Fitting a nanobody to the loops of an enamine/imine deaminase

This site on enamine/imine deaminase poses a mixed chemical problem. Its loops place nonpolar side chains beside acidic and basic ones, among exposed backbone groups. A binder must cover the greasy surface without burying polar groups that have no partner.

Target sequence: MKPISTKNAPAAVGPYSQAVLVKDTLYVSGQIPFVPETMTLVSDSIKDQTRQSLNNILAIVEEAGMKKENIIKCGVFMQDLGMFKDMNEVYAEFFGNHKPARFAVEVRRLPLDVLVEIDAIVVK

Starting nanobody (VHH): EVQLVESGGGLVQPGGSLTLSCAASGFTDSIIYSAWYRQAPGKKRELVAGIDSSGYAIYMDSVKGRFTISRDNAKNSVYLQMNSLRAEDTAVYYCATYYRTYRGGRRGTKLLWGQGTLVTVSS

The two are predicted to dock like this:
């Protein structure tokens, strides 16, 4: 297995990798909506947070030599499913005609009380 | 709303120790994560250590084993114990706190910075 790391996504600050590559499959750690350069939360907006988490995933995917269309599954963890419509609008804009498998669930708490965290499975 | 007051900076010899403190006031029930950042002359501000509301702490590699972040919920305070100080630890240290906000029926998170406290490590 090969760890993947890029400065274009938030640094791993614990016992995990940003992503792990095994053969043609990339497993991307859950991305909270931190700005990579500052390691701070992008904003308090669900739309901004969704966009930032997805961009962080994409940066890791690109570091592994893959592209957005190789993302086959996303897990979406939300603080409040009442924000689903706004999250989904940004998600749809991000992926366009590409439609990965997905779950979306409400959780009791996310790191730093962020509104959304997203992980991904990517296959070349 | 939430106000942060940093203290404990100063001049110290290499190998010495300092404790920085960050006292939060205002709506402190809203604080969910606190961190120390530092900015050395001519360098970008960098994360040093962080601690969440459960007491789980993270450290950048440059300070791991020498610095300890802790919190005292009763005093709404966060501390950075700095041991085995080196010249390269010289910087302005900033307390940062993420806190929940409630605005127009929506819950959010805001980041607040303290004013900074200077730590100088010199012979």

Every structure and binding outcome here is computed, and none is measured. Numbering runs sequentially along each chain and follows no antibody scheme. All changes are in the binder, and each variant is compared with the reference, the best design so far.

At the start, the binder's CDR1 loop meets target Leu112 and Asp113, while CDR2 reaches target Val13. CDR3 touches target Thr40, Leu41, Met83 and Asp113, and the binder's framework Tyr37 hydrogen-bonds to the backbone of target Met39.

What follows from changing Tyr33 to Met, Ile58 to Val and Thr109 to Ala?

Prediction: The variant scores below the reference. Originally, Tyr33 in CDR1 rests against target Leu112, and Ile58 in CDR2 against target Val13. Thr109 in CDR3 touches target Leu41 and hydrogen-bonds to the backbone of target Asp113. The smaller replacements may loosen this packing, but the variant cannot be placed reliably on the target.

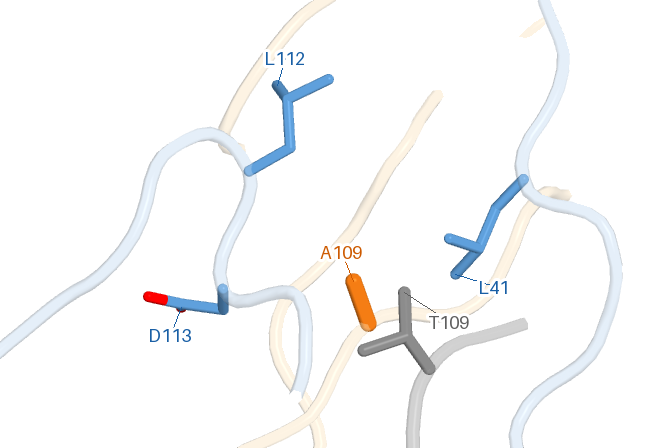
Thr109 to Ala, with the old side chain gray, the new one orange, and target Leu41, Leu112 and Asp113 blue. These views use one predicted model apiece and draw its polar contacts as dashes; the text goes by what most predictions agree on, which may be fewer bonds.

How does Tyr33 to Glu fare with Ser53 to Thr and Thr109 to Ala?

Prediction: This combination is expected to diminish binding. Ser53 in CDR2 only grazed target Arg109, and the new contacts are uncertain. Putting a carboxylate where a ring covered target Leu112 is one plausible cost.

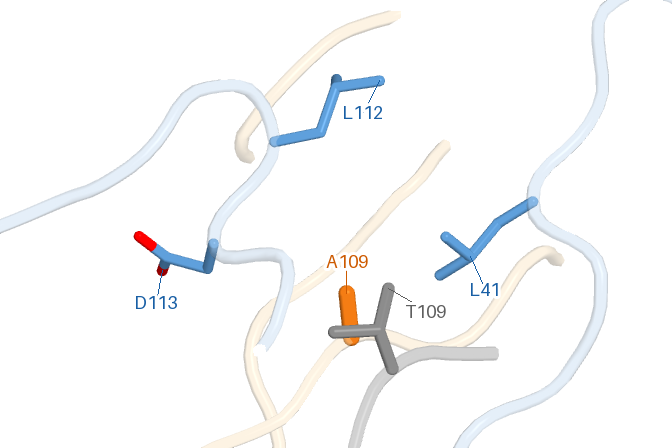
Thr109 to Ala beside target Leu41, Leu112 and Asp113.

Within CDR3, what comes of Arg100 to Lys, Arg106 to Asn and Gly108 to Glu?

Prediction: The variant is predicted to bind more weakly. Arg100 formed a salt bridge with target Asp113, Arg106 lay against target Met83, and Gly108 brushed target Asp44. A glutamate near that aspartate could be repelled, though there is no dependable structure to confirm it.

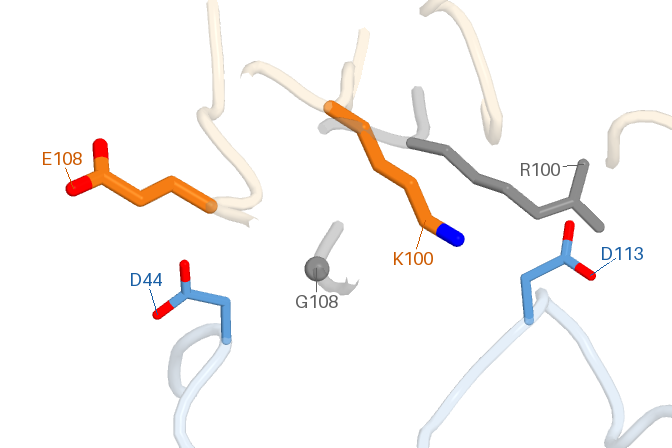
Arg100 to Lys and Gly108 to Glu, with target Asp44 and Asp113.

What about Tyr33 to Phe with Ile58 to Val?

Prediction: The pair is predicted to be damaging. Only a hydroxyl and a methyl group are removed, from residues touching target Leu112 and Val13 respectively. The new arrangement is unresolved, and the old contacts do not explain the loss.

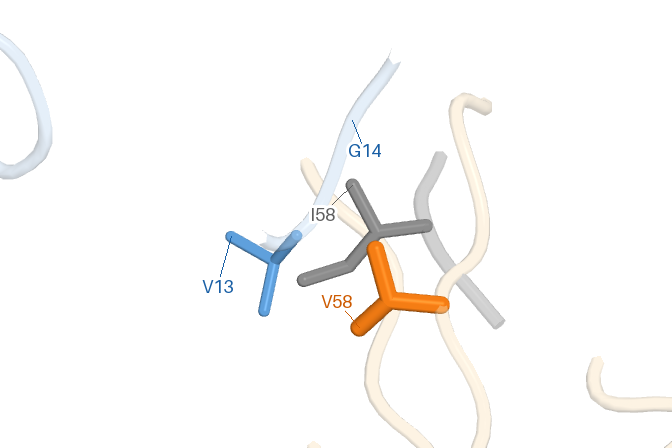
Ile58 to Val near target Val13 and Gly14.

What if Tyr33 to Phe is paired with Arg100 to Gly?

Prediction: The variant scores level with the reference, which is kept. The binder shifts, position 33 moves from target Leu112 to Val13, and the salt bridge to target Asp113 disappears, as does packing against target Leu41. Binder Asp52 and Tyr56 now reach target Val13 and Gly14 respectively, which may compensate.

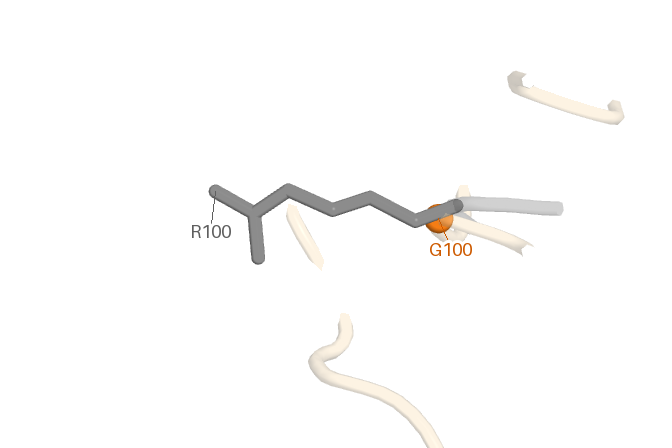
Arg100 to Gly, with the old binder laid onto the new pose.

In CDR1, what do Asp29 to Ser and Ile32 to Val do?

Prediction: They are predicted to be tolerated, but are not carried forward. Position 29 has no lasting target contact in either form. Ile32 touched target Leu112 and Asp113, and the shorter valine keeps only the latter, suggesting that its leucine contact is dispensable here.

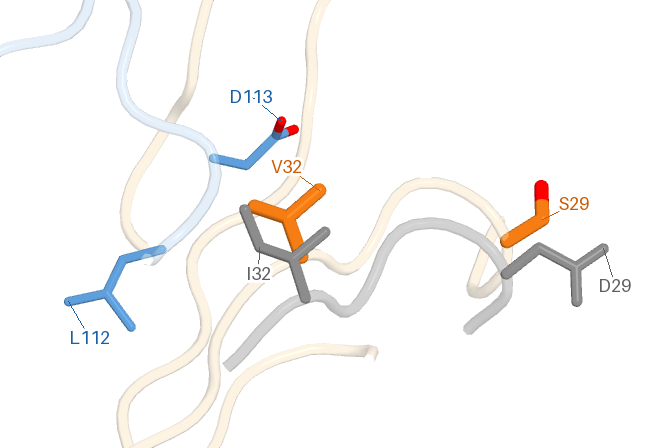
Ile32 to Val and Asp29 to Ser, with target Leu112 and Asp113.

How does the design respond to Ile32 to Arg with Ile58 to Val?

Prediction: Modelled binding is about unchanged, and the reference stays. Arg32 gives up target Leu112 and forms a salt bridge with target Asp113, but also approaches the positive target Arg109, so gains and costs may cancel. Val58 still meets target Val13.

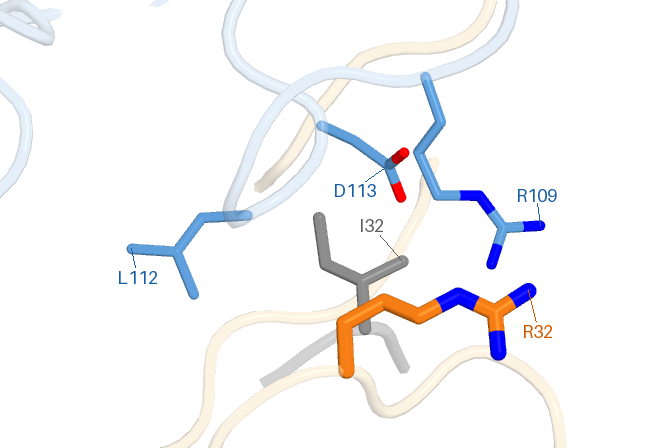
Ile32 to Arg among target Arg109, Leu112 and Asp113.

What is the effect of Ser54 to Asp and Thr109 to Val?

Prediction: The variant scores about the same and is set aside. Position 54 in CDR2 holds no steady contact before or after. Val109 lies against target Asp113, without threonine's backbone hydrogen bond or its contact with target Leu41. That hydrogen bond therefore seems inessential.

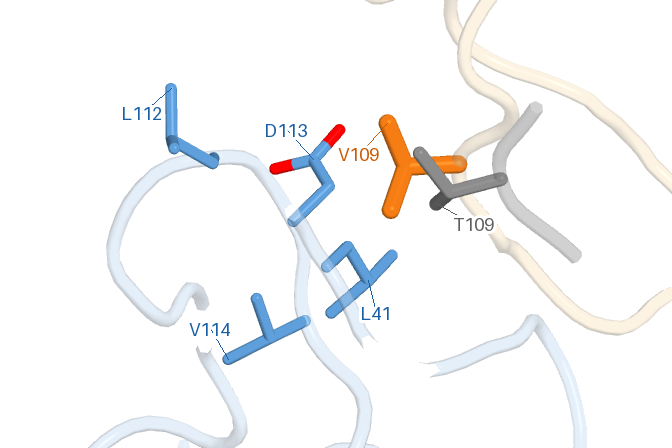
Thr109 to Val with target Leu41, Leu112, Asp113 and Val114.

What happens when Tyr33 to Glu joins Ile58 to Val and Thr109 to Ala?

Prediction: The variant is predicted to bind far more weakly. Its contacts cannot be assigned, but it differs from the first variant only in having glutamate for methionine at position 33. The larger loss suggests that a negative charge suits the nonpolar surface around target Leu112 poorly.

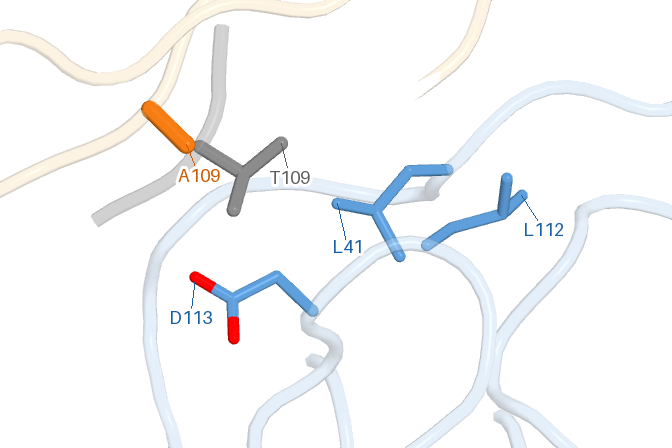
Thr109 to Ala, laid onto the earlier design's pose, with target Leu41, Leu112 and Asp113.

What results from Ser53 to Thr with Thr109 to Pro?

Prediction: The pair is predicted to boost binding greatly, and this variant becomes the reference. Thr53 loses serine's faint contact with target Arg109. Pro109 stays against target Leu41 but gives up the hydrogen bond to target Asp113. Nearby, binder Arg106 gains a salt bridge with target Asp80, and binder Gly108 forms a backbone-to-backbone hydrogen bond with target Asp44. Proline restricts backbone rotation and may hold CDR3 in a shape that favors these contacts, although its effect is not isolated from that of Thr53.

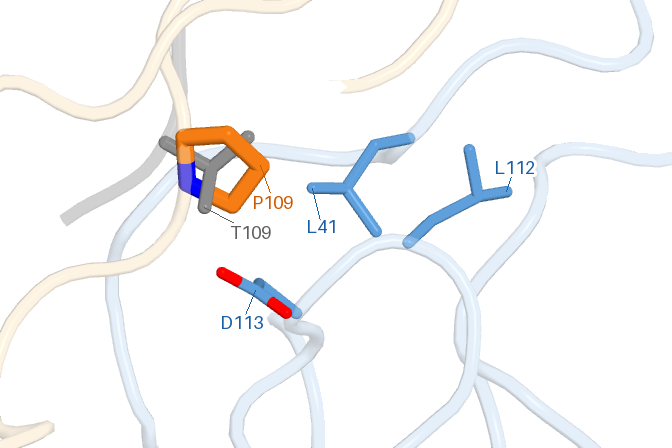
Thr109 to Pro beside target Leu41, Leu112 and Asp113.

From this reference, what do Ile58 to Val and Pro109 to Ala bring?

Prediction: The variant scores far below it. The old residues met target Val13 and Leu41 respectively, and no trustworthy placement emerges for the new ones. Since Val58 was tolerated alongside Arg32, losing the proline ring is the likelier cause.

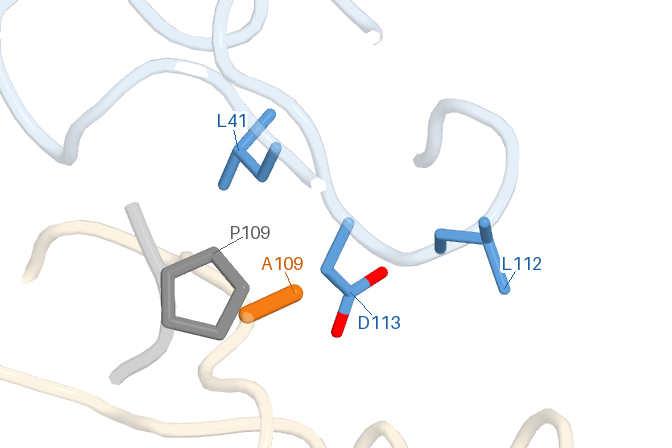
Pro109 to Ala with target Leu41, Leu112 and Asp113.

How do Ile32 to Met and Tyr33 to Trp fare together?

Prediction: They are predicted to be advantageous, and both enter the reference. The binder shifts, with Met32 keeping target Leu112 but leaving Asp113. Where tyrosine touched target Leu112, Trp33 spreads across target Val13, Phe34 and Met39 and hydrogen-bonds to that methionine's backbone. An indole offers both a broad nonpolar face and an NH donor, which plausibly suits this patch, though Met32 may contribute too. Binder Tyr37 moves its hydrogen bond to the backbone of target Thr38, while binder Asp52 and Tyr56 settle against target Val13.

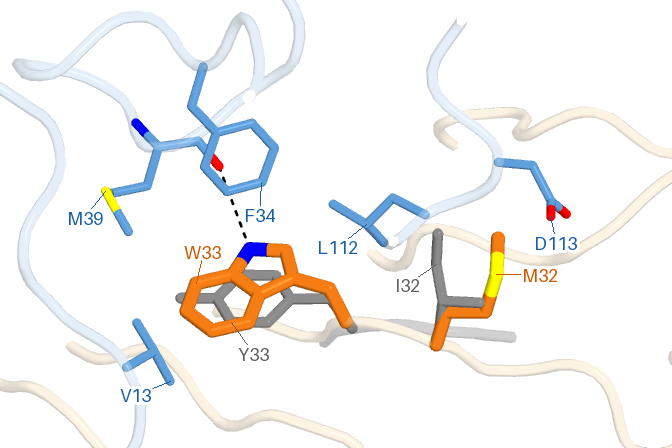
Tyr33 to Trp and Ile32 to Met, the old binder laid onto the new pose, with target Val13, Phe34, Met39, Leu112 and Asp113.

What comes of Ile58 to Met, Tyr98 to Thr and Arg107 to Tyr?

Prediction: Together they are predicted to diminish binding sharply. Ile58 touched target Ala11, Val13 and Met39, and Arg107 in CDR3 lay against target Asp113. Tyr98, also in CDR3, covered target Phe34, Thr40, Leu41 and Leu112 and hydrogen-bonded to the backbone of target Leu41. Threonine probably cannot span that surface, but the new structure is uncertain and the blame cannot be divided.

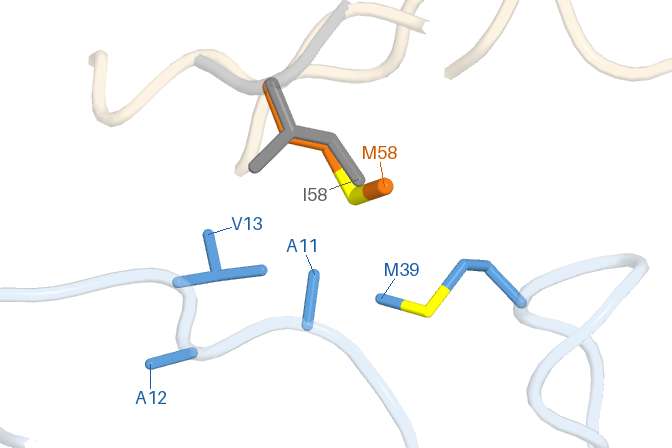
Ile58 to Met, laid onto the earlier design's pose, with target Ala11, Ala12, Val13 and Met39.

What about Arg100 to His with Pro109 to Trp?

Prediction: Much weaker binding is predicted. Arg100 paired with target Asp113, while Pro109 nestled among target Leu41, Leu112 and Asp113. No reliable complex emerges, but the mostly neutral histidine would probably lose the salt bridge, and tryptophan may crowd the site while freeing the backbone.

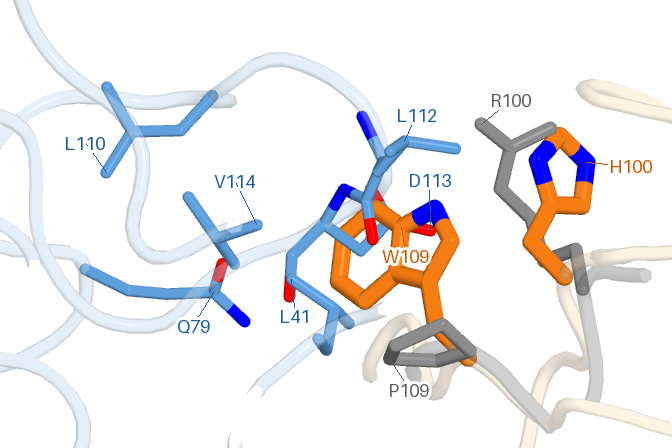
Pro109 to Trp and Arg100 to His, laid onto the earlier design's pose, with target residues including Leu41, Leu112 and Asp113.

Where do Gly108 to Tyr and Pro109 to Met leave the design?

Prediction: It scores far below the reference. Tyr108 loses glycine's light touch on target Asp113, and Met109 keeps target Leu112 but not Leu41 or Asp113. The binder shifts, and its Ile58 leaves target Ala11. Glycine and proline may together support a turn that these larger residues cannot reproduce.

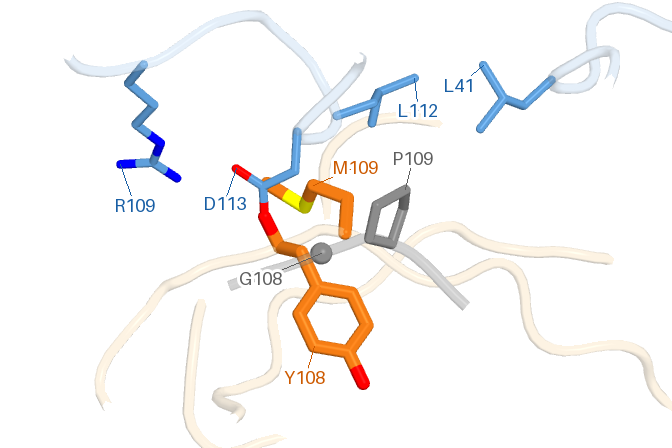
Pro109 to Met and Gly108 to Tyr, with target Leu41, Arg109, Leu112 and Asp113.

What follows from Trp33 to Phe and Pro109 to Ala?

Prediction: The pair is predicted to be very damaging. Phe33 keeps target Val13 and Phe34 and adds Leu112, but loses both the packing and the hydrogen bond with target Met39. Ala109 only skims target Leu41 and Leu112. Either loss could matter.

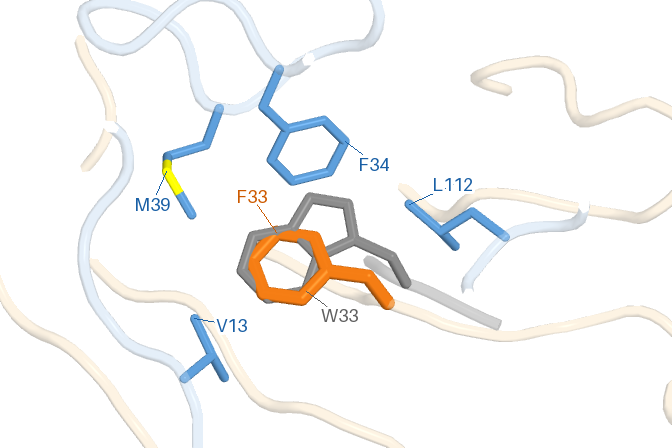
Trp33 to Phe among target Val13, Phe34, Met39 and Leu112.

What is the effect of Asp29 to Ser, Ile58 to Val and Lys110 to Arg?

Prediction: The variant is predicted to bind more tightly and becomes the reference. Neither position 29 nor position 110 in CDR3 has a steady target contact before or after. Val58 keeps target Ala11 and Val13 while releasing Met39, and binder Met32 gains target Asp113. These small differences do not clearly explain the improvement.

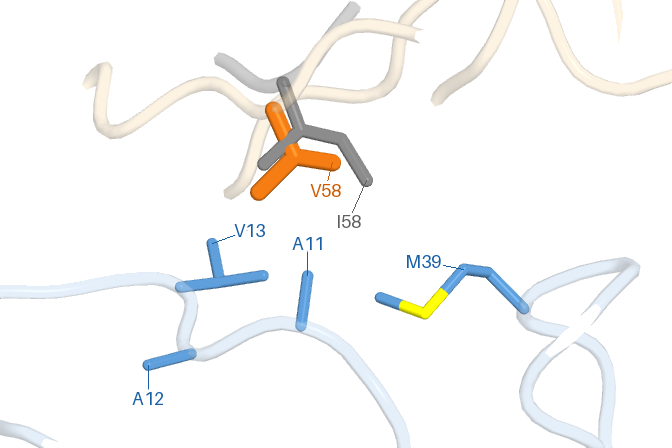
Ile58 to Val with target Ala11, Ala12, Val13 and Met39.

This variant is the best overall, scoring far above the start with a confidently predicted interface. It carries Asp29 to Ser, Ile32 to Met, Tyr33 to Trp, Ser53 to Thr, Ile58 to Val, Thr109 to Pro and Lys110 to Arg.

Final sequence: EVQLVESGGGLVQPGGSLTLSCAASGFTSSIMWSAWYRQAPGKKRELVAGIDTSGYAVYMDSVKGRFTISRDNAKNSVYLQMNSLRAEDTAVYYCATYYRTYRGGRRGPRLLWGQGTLVTVSS

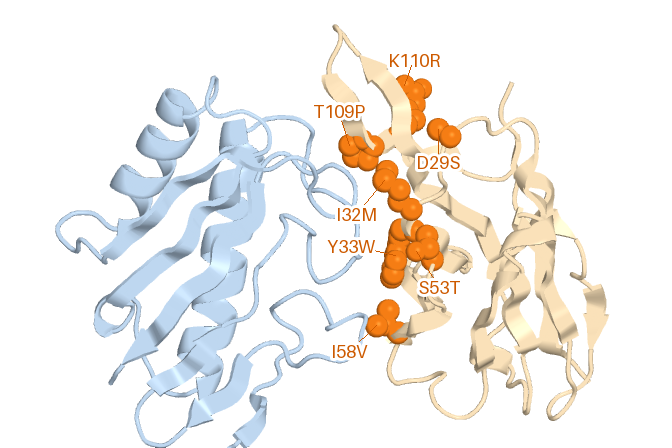
The whole final complex, with the target pale blue, the binder pale orange and side chains that differ from the start as orange spheres.

For this target, the predictions favor large aromatic residues on the nonpolar loops: binder Trp33 over target Val13, Phe34 and Met39, and binder Tyr98 over target Phe34, Thr40, Leu41 and Leu112. They also favor binder Gly108 and Pro109, with the proline seated among target Leu41, Leu112 and Asp113. Alongside, binder Met32 covers target Leu112, while binder Tyr56 and a branched nonpolar residue at position 58 cover target Val13.

Complementary charges complete the modelled interface. Binder Arg100 and Arg107 pair with target Asp113, binder Arg103 with target Asp44, binder Arg106 with target Asp80, and binder Asp61 with target Lys7. Adding arginine at binder position 32, near target Arg109, brings no evident gain. The predictions discourage an acid at binder position 33, shrinking Trp33 or Tyr98, and replacing Gly108 or Pro109. Because the changes come in combinations, each of these preferences remains an inference.